# Fitting a nanobody to an Acinetobacter AAA domain protein

The surface this nanobody covers, on an AAA domain protein from Acinetobacter, is chemically varied. A loop of mostly small residues runs into a helix, an acidic stretch lies alongside, and beyond it hydrophobic side chains mingle with basic ones.

Target sequence: MKILVTGRPASGKSIFAKHLKTEYPDFTIIESDDCGLDRKWFYTSIKNTENCIVVVQHKKLIQVPIEFDKSYECTRLSNDMFQVNDGSNVEFFEFSKM

Starting nanobody: QVQLQESGGGLVQAGGSLRLSCAASGFTDSGASMGWYRQAPGKEREFVAWIYRVGVLDYADSVKGRFTISRDNAKNTVYLQMNSLKPEDTAVYYCARERGGSESDLLYWGQGTQVTVSS

Structure prediction before any mutation:
Amino acid sequence: MKILVTGRPASGKSIFAKHLKTEYPDFTIIESDDCGLDRKWFYTSIKNTENCIVVVQHKKLIQVPIEFDKSYECTRLSNDMFQVNDGSNVEFFEFSKM
Amino acid sequence: QVQLQESGGGLVQAGGSLRLSCAASGFTDSGASMGWYRQAPGKEREFVAWIYRVGVLDYADSVKGRFTISRDNAKNTVYLQMNSLKPEDTAVYYCARERGGSESDLLYWGQGTQVTVSS
């Protein structure tokens, strides 16, 4: 199972990915920032990891065909709050409670 | 020692243009994504524009079509061309850069440059 988490810089996406680990404790978090200059390593890590949570700043940064089973978009609302949209529902989170 | 240094701010009339620069120094990863945030007095810091490693660009809706972000990797410098400026664009503009690693919501920040748009 592959989960996508997207959001602009400082949107709460990395915090939300860690929150998802409470529901998916055996999933590997793969963040785009971890790959530095080597985008091949980023895509290879995703392809080689069956159960993963992929964190990217923008969905256009995934420039190879990868199918995701679930997608979440994080949007900062304030210094204290962000929202997460899964395509059907919007949930609200406080940065200080995460 | 890493540093982000903004320049190019100032006072401009509505409808005018400014070009901001952000020089990055001391970073080992010259291709890291960078961009701009702004903060008006009494308001929260807000996203303006971002340039990603692969050349993908992202803009806040409020600046689309007026602002253009660009990058010169040879100079380790990111630019923000601001056209058709409005009084609501008045803010301190901060350069920001990704830190990398597992804490990708953390950014490096510049000290900011003031932009004032008079009506």

All structures and binding effects here are computed, so experiments might tell a different story. Numbering is sequential along each chain, not an antibody scheme.

Initially, the binder's CDR2 loop lies against target Q57, H58 and L61, while CDR3 meets target A10 through S14. Each mutant is compared with the parent, the best design so far, and its substitutions carry forward only if it becomes the new parent.

## 1. G31→F + V54→A + L106→Q

Problem: What does G31→F + V54→A + L106→Q, one substitution per CDR, do?

Solution: Predicted binding is essentially unchanged. Binder positions 31 and 106 have no stable contact before or after, and 54 only grazes the target.

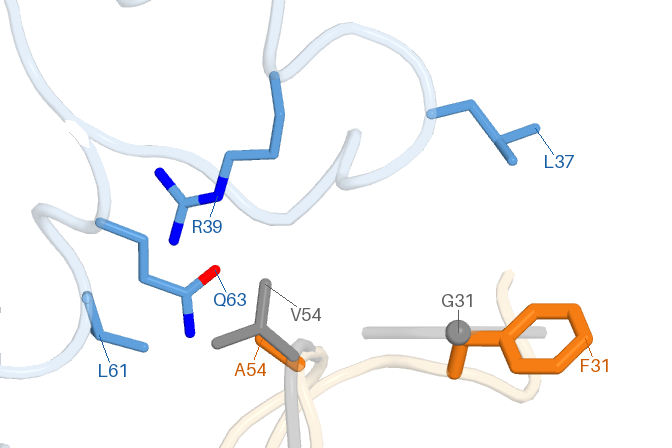
V54→A and G31→F with target L37, R39, L61 and Q63; old side chains are gray, new ones orange and target residues blue. Here and below, any dashes link polar atoms that lie close in one sampled model; the text follows the consensus of the predictions, so the two can differ.

## 2. G100→E

Problem: How does adding an acid to CDR3 with G100→E fare?

Solution: It ranks about level with the parent. The glycine only brushes target D33, and the glutamate finds no lasting partner.

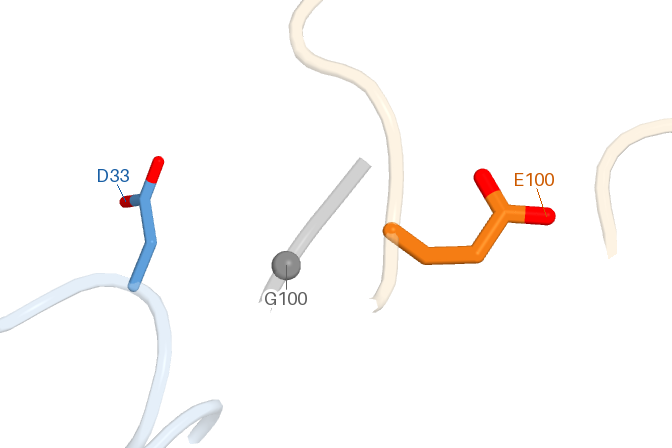
G100→E with target D33.

## 3. D58→W

Problem: What happens with D58→W in CDR2?

Solution: Predicted binding is sharply reduced. The aspartate forms a salt bridge with target R8 and rests against H58. The mutant cannot be placed reliably, so lost charge pairing and excess bulk are only plausible causes.

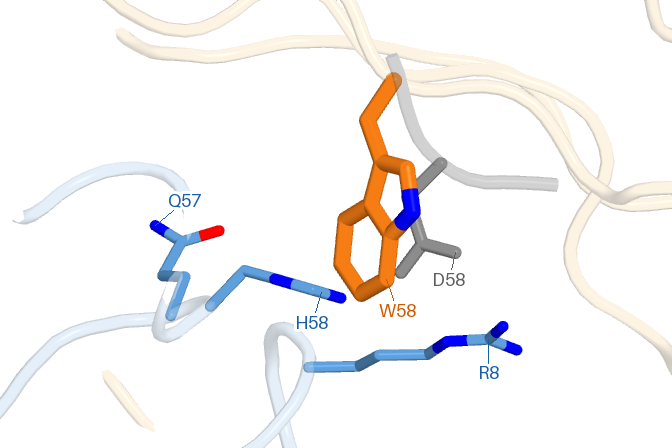
D58→W with target R8, Q57 and H58.

## 4. Y59→W

Problem: Does the neighboring Y59→W make a difference?

Solution: The ranking hardly moves. Both residues hydrogen-bond to target R8 through their backbone, which probably makes the choice of ring unimportant.

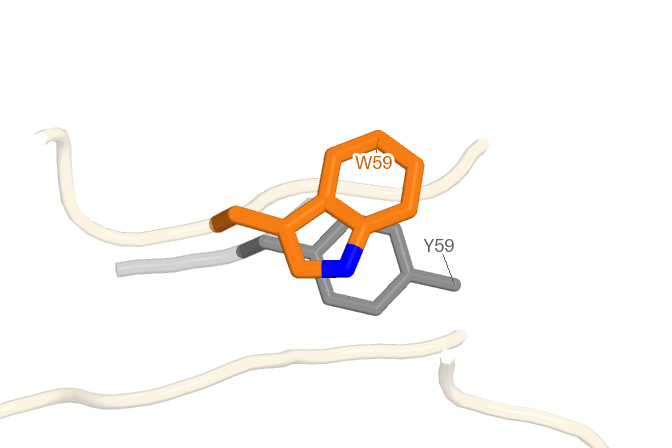
Y59→W, with no target residue near enough to draw.

## 5. V54→A

Problem: What does V54→A do by itself?

Solution: It leaves predicted binding about the same. Valine merely skims target L61 and Q63, so trimming it seems to sacrifice little.

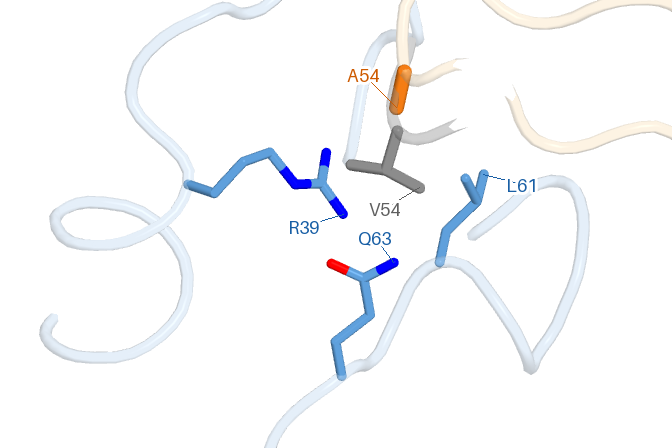
V54→A with target R39, L61 and Q63.

## 6. V54→W

Problem: And V54→W, at the same CDR2 position?

Solution: Predicted binding is improved, making this the new parent. Tryptophan lies against target R39, F42 and L61. Its broad ring probably buries hydrophobic surface, including the arginine's stalk, that valine cannot reach.

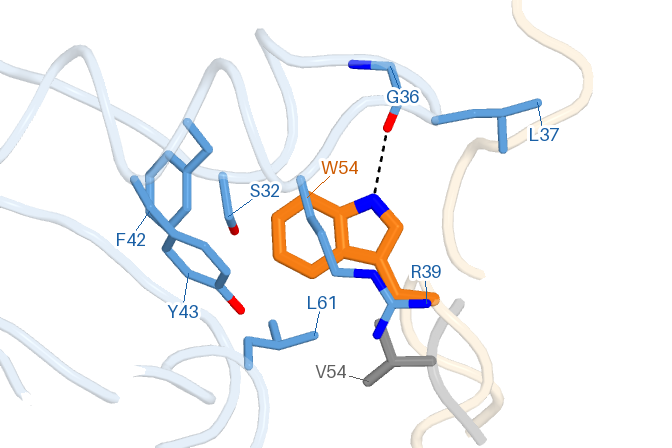
V54→W with target L37, R39, F42 and L61.

## 7. R53→K

Problem: Does R53→K, which keeps the positive charge, matter in CDR2?

Solution: The mutant ranks higher and becomes the parent. Arginine rests on target D33, whereas lysine hydrogen-bonds to the backbone of target S32 and G36, where its compact tip may fit more easily. Binder E98 also gains a salt bridge with target K13.

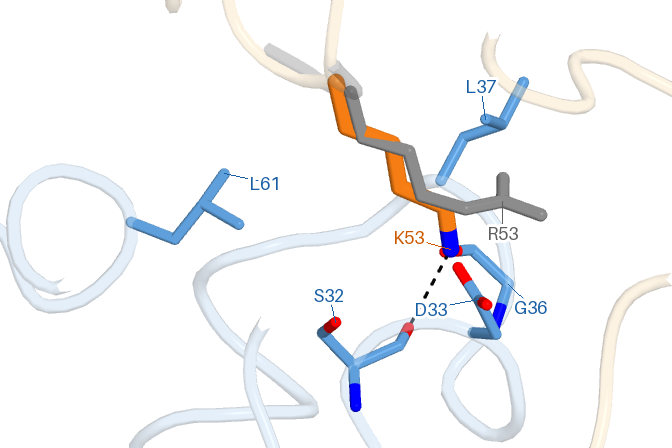
R53→K with target S32, D33 and G36.

## 8. W54→A + E98→Q + D105→I

Problem: How does W54→A + E98→Q + D105→I, spanning CDR2 and CDR3, compare?

Solution: It ranks lower, and the binder shifts. Alanine loses tryptophan's contacts, and both acids' salt bridges to target K13 disappear. Binder D105 had hydrogen-bonded to the backbone of target G12 through I15; isoleucine instead meets target R76 and F95. Any of these changes could contribute.

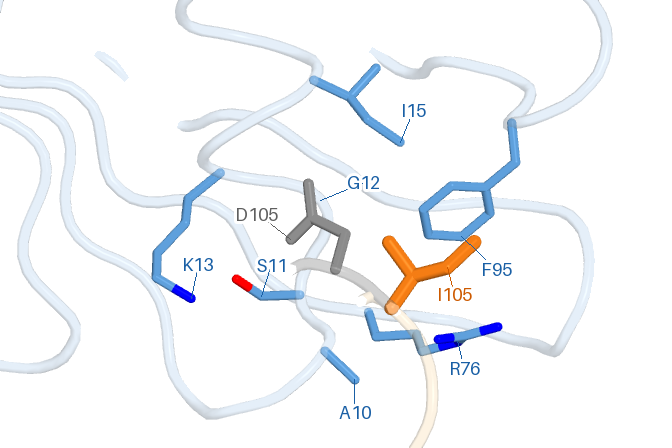
D105→I with target G12, K13, I15, R76 and F95.

## 9. S33→P + K53→R + W54→F + S102→R

Problem: What comes of S33→P + K53→R + W54→F + S102→R, across all three CDRs?

Solution: Improved predicted binding makes this the parent. Binder F54 sits against target C35, R39, F42 and L61. Binder R53 keeps lysine's hydrogen bonds and adds a salt bridge to target D33, while P33 and R102 touch the target only lightly. No single substitution can claim the gain.

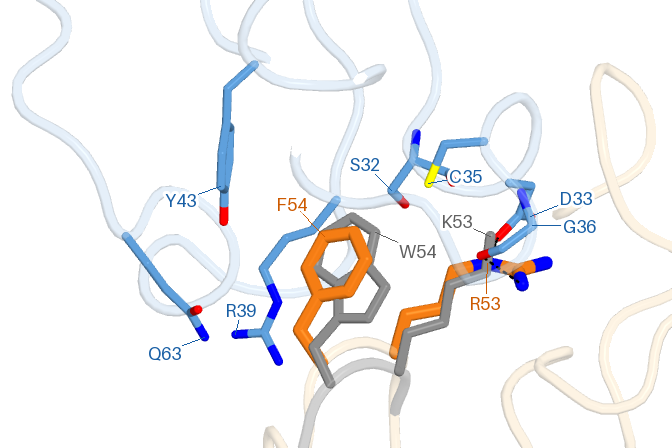
W54→F and K53→R with target D33, C35, R39 and Q63.

## 10. G101→Q

Problem: What if CDR3 gains a side chain through G101→Q?

Solution: The mutant ranks far lower. Glycine only skirts target S14, E31 and D33. Glutamine's backbone hydrogen-bonds to that aspartate, but binder R53 loses its salt bridge there. A side chain may crowd this spot and disturb its neighbors.

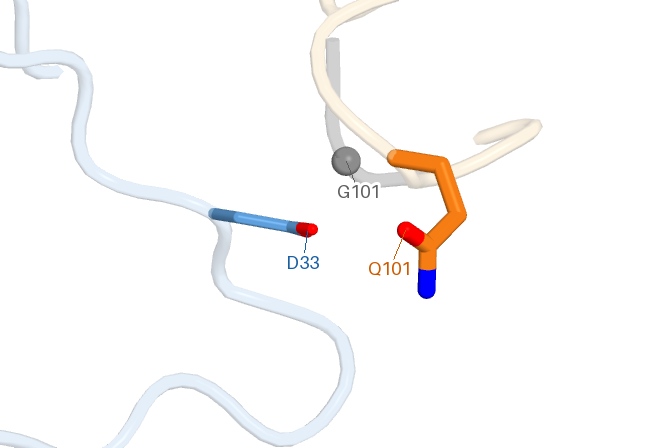
G101→Q with target D33, the old binder overlaid on the new pose.

## 11. G31→S + F54→S + R102→S

Problem: Where does G31→S + F54→S + R102→S, a serine in each CDR, land?

Solution: Predicted binding is greatly reduced. None of the serines holds a contact. Binder G31 and R102 were marginal already, so losing the F54 ring is the likeliest cause, though it is not isolated here.

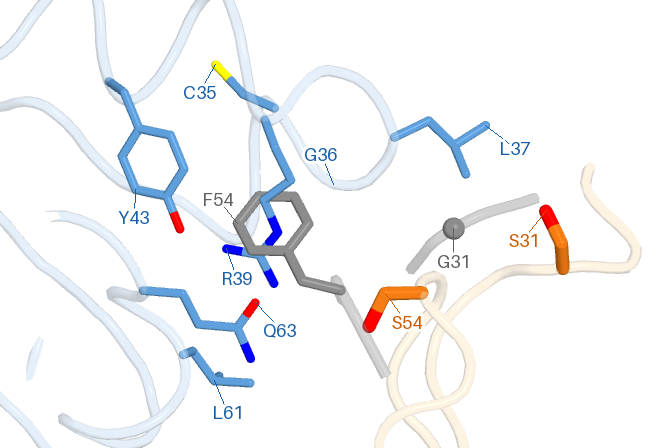
F54→S and G31→S with target C35, L37, R39 and L61.

## 12. F54→A

Problem: What is the effect of F54→A alone?

Solution: It ranks far below the parent. Alanine gives up the packing against target C35, R39, F42 and L61, and binder R53 loses its hydrogen bond to target S32. The ring appears both to cover this patch and to steady CDR2.

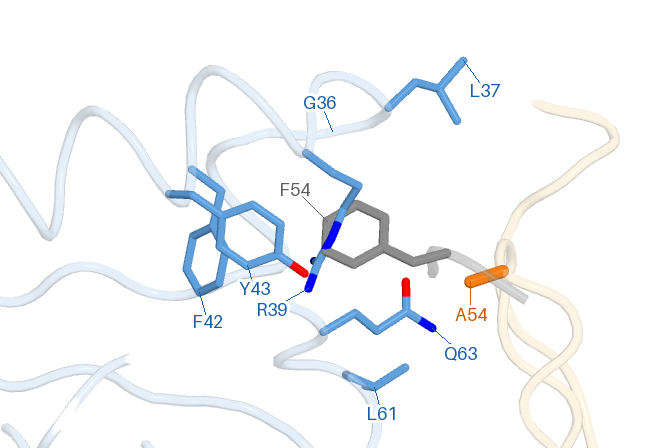
F54→A with target R39, F42, L61 and Q63.

## 13. R53→K + F54→W + L107→I

Problem: How does the conservative set R53→K + F54→W + L107→I perform?

Solution: Predicted binding is improved, and all three pass into the new parent. Tryptophan keeps phenylalanine's contacts and adds target L37, both packing against it and hydrogen-bonding to its backbone, which phenylalanine's ring cannot do. Lysine forgoes the salt bridge to target D33 but touches S32 and L37. In CDR3, isoleucine reaches target P9 as well as A10. Their contributions cannot be separated.

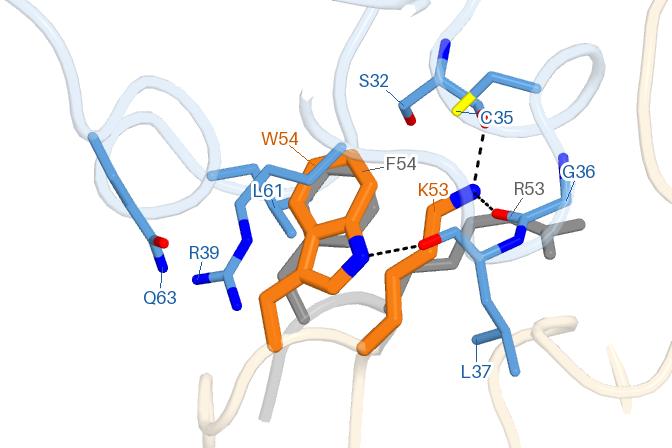
F54→W and R53→K with target S32, G36, L37 and R39.

## 14. G31→S + W50→G + G101→R + R102→Y

Problem: What follows from G31→S + W50→G + G101→R + R102→Y?

Solution: This mutant ranks lower. Removing the CDR2 ring of W50 ends its packing against target R8 and P9, and binder R101 lacks glycine's backbone hydrogen bonds to target S14 and D33. Those losses may outweigh a new bond from the binder's Y102 backbone to target K18.

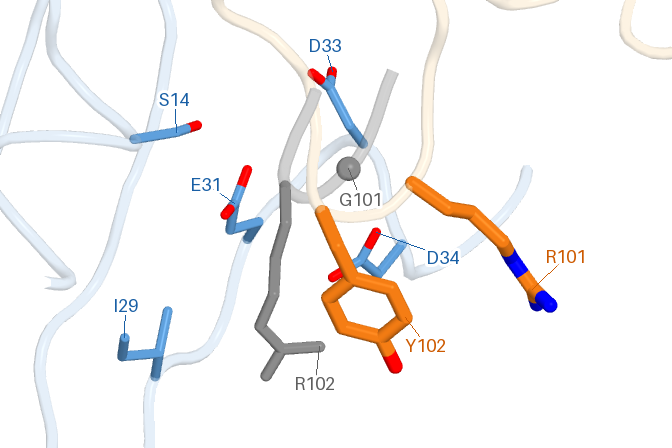
G101→R and R102→Y with target S14, E31, D33 and D34.

## 15. W54→E

Problem: What does exchanging a ring for a charge, W54→E, bring?

Solution: A large reduction in predicted binding results. Glutamate forms a salt bridge with target R39 but abandons C35, L37, F42 and L61, and the binder shifts. Charge pairing apparently cannot replace broad hydrophobic contact.

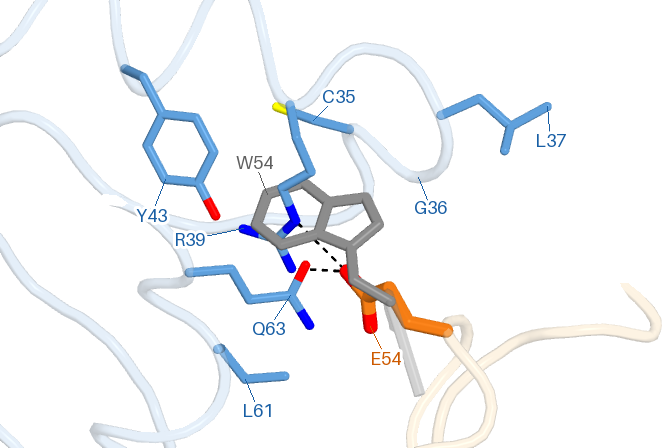
W54→E with target C35, L37, R39 and L61.

## 16. G31→D + W50→F + W54→Y

Problem: How does G31→D + W50→F + W54→Y, in CDR1 and CDR2, turn out?

Solution: Predicted binding is reduced. Aspartate gains contact with target L37, but phenylalanine misses target R8, and tyrosine misses target C35 and L37 along with tryptophan's hydrogen bonds. The smaller rings may cover too little, although neither is tested alone.

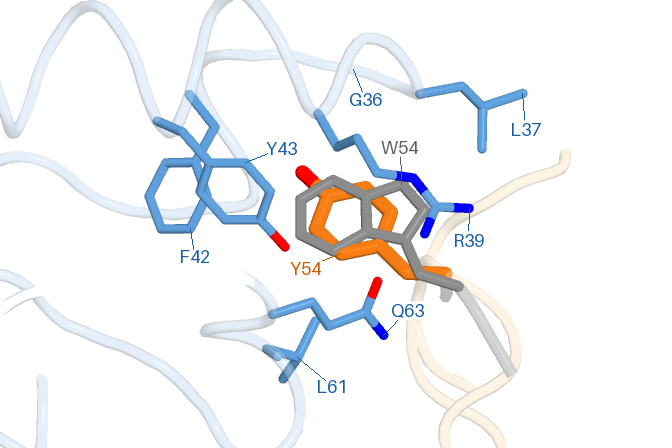
W54→Y with target L37, R39, F42 and L61.

## 17. S104→G

Problem: Does removing a CDR3 hydroxyl with S104→G matter?

Solution: Predicted binding is effectively unchanged. Serine's side chain hydrogen-bonds to target K13 and S14. Glycine still reaches target A10 and K13 through its backbone, which may be enough.

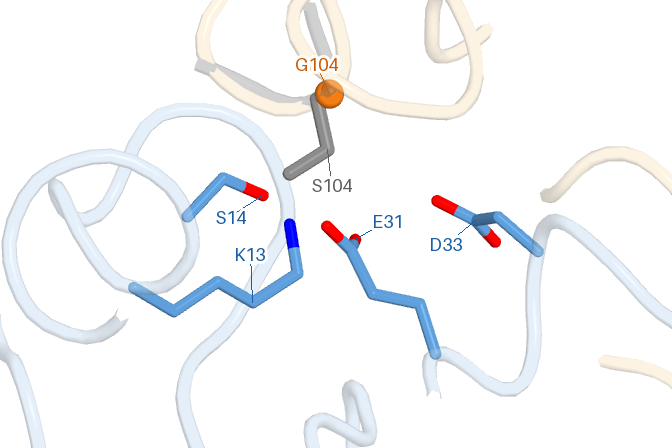
S104→G with target K13, S14, E31 and D33.

## 18. D105→K

Problem: What about reversing a CDR3 charge with D105→K?

Solution: The mutant ranks much lower. Aspartate hydrogen-bonds to the backbone of target G12, K13 and I15, at a helix start where amide groups typically welcome a negative charge. Lysine pairs with target E31 instead, and binder E98 loses its salt bridge to target K13. Vacating that backbone site probably explains the drop.

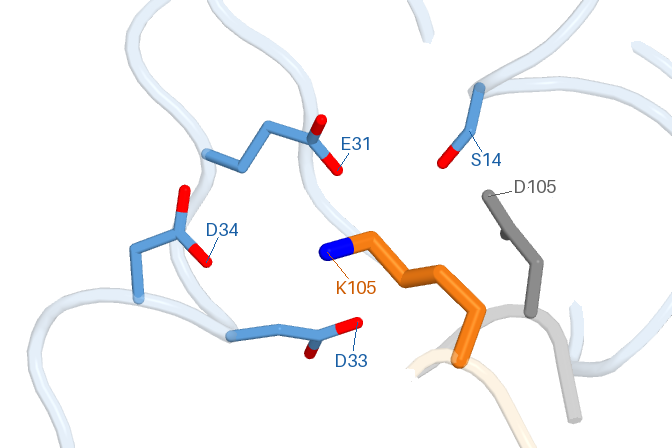
D105→K with target S14, E31, D33 and D34, the old binder overlaid on the new pose.

## What this target wants

The best design is mutant 13, which carries S33→P + R53→K + V54→W + S102→R + L107→I. It ranks far above the start, with a confidently predicted interface.

Final sequence: QVQLQESGGGLVQAGGSLRLSCAASGFTDSGAPMGWYRQAPGKEREFVAWIYKWGVLDYADSVKGRFTISRDNAKNTVYLQMNSLKPEDTAVYYCARERGGRESDLIYWGQGTQVTVSS

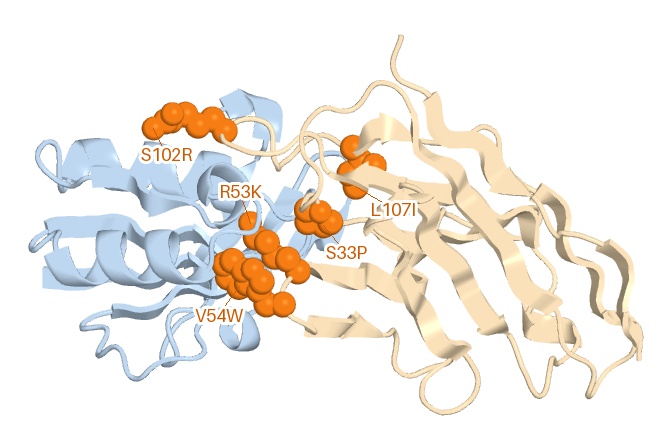
The final complex, with the target pale blue, the binder pale orange and side chains that differ from the start as orange spheres.

The predictions favor a large aromatic at binder position 54, tryptophan or phenylalanine, against target R39, F42 and L61. Beside tryptophan, lysine at 53 suits the backbone of target S32 and G36. They also favor binder acids: D58 facing target R8, D105 at the helix start, and probably E98 near target K13. Glycine is preferred at binder 101, while W50 and I107 cover target P9, though evidence for those two comes only from combined substitutions.

Avoid small or acidic residues at binder 54, tryptophan at 58, long side chains at 101 and a positive charge at 105. In these models, a new salt bridge does not make up for leaving the hydrophobic patch or the helix start uncovered.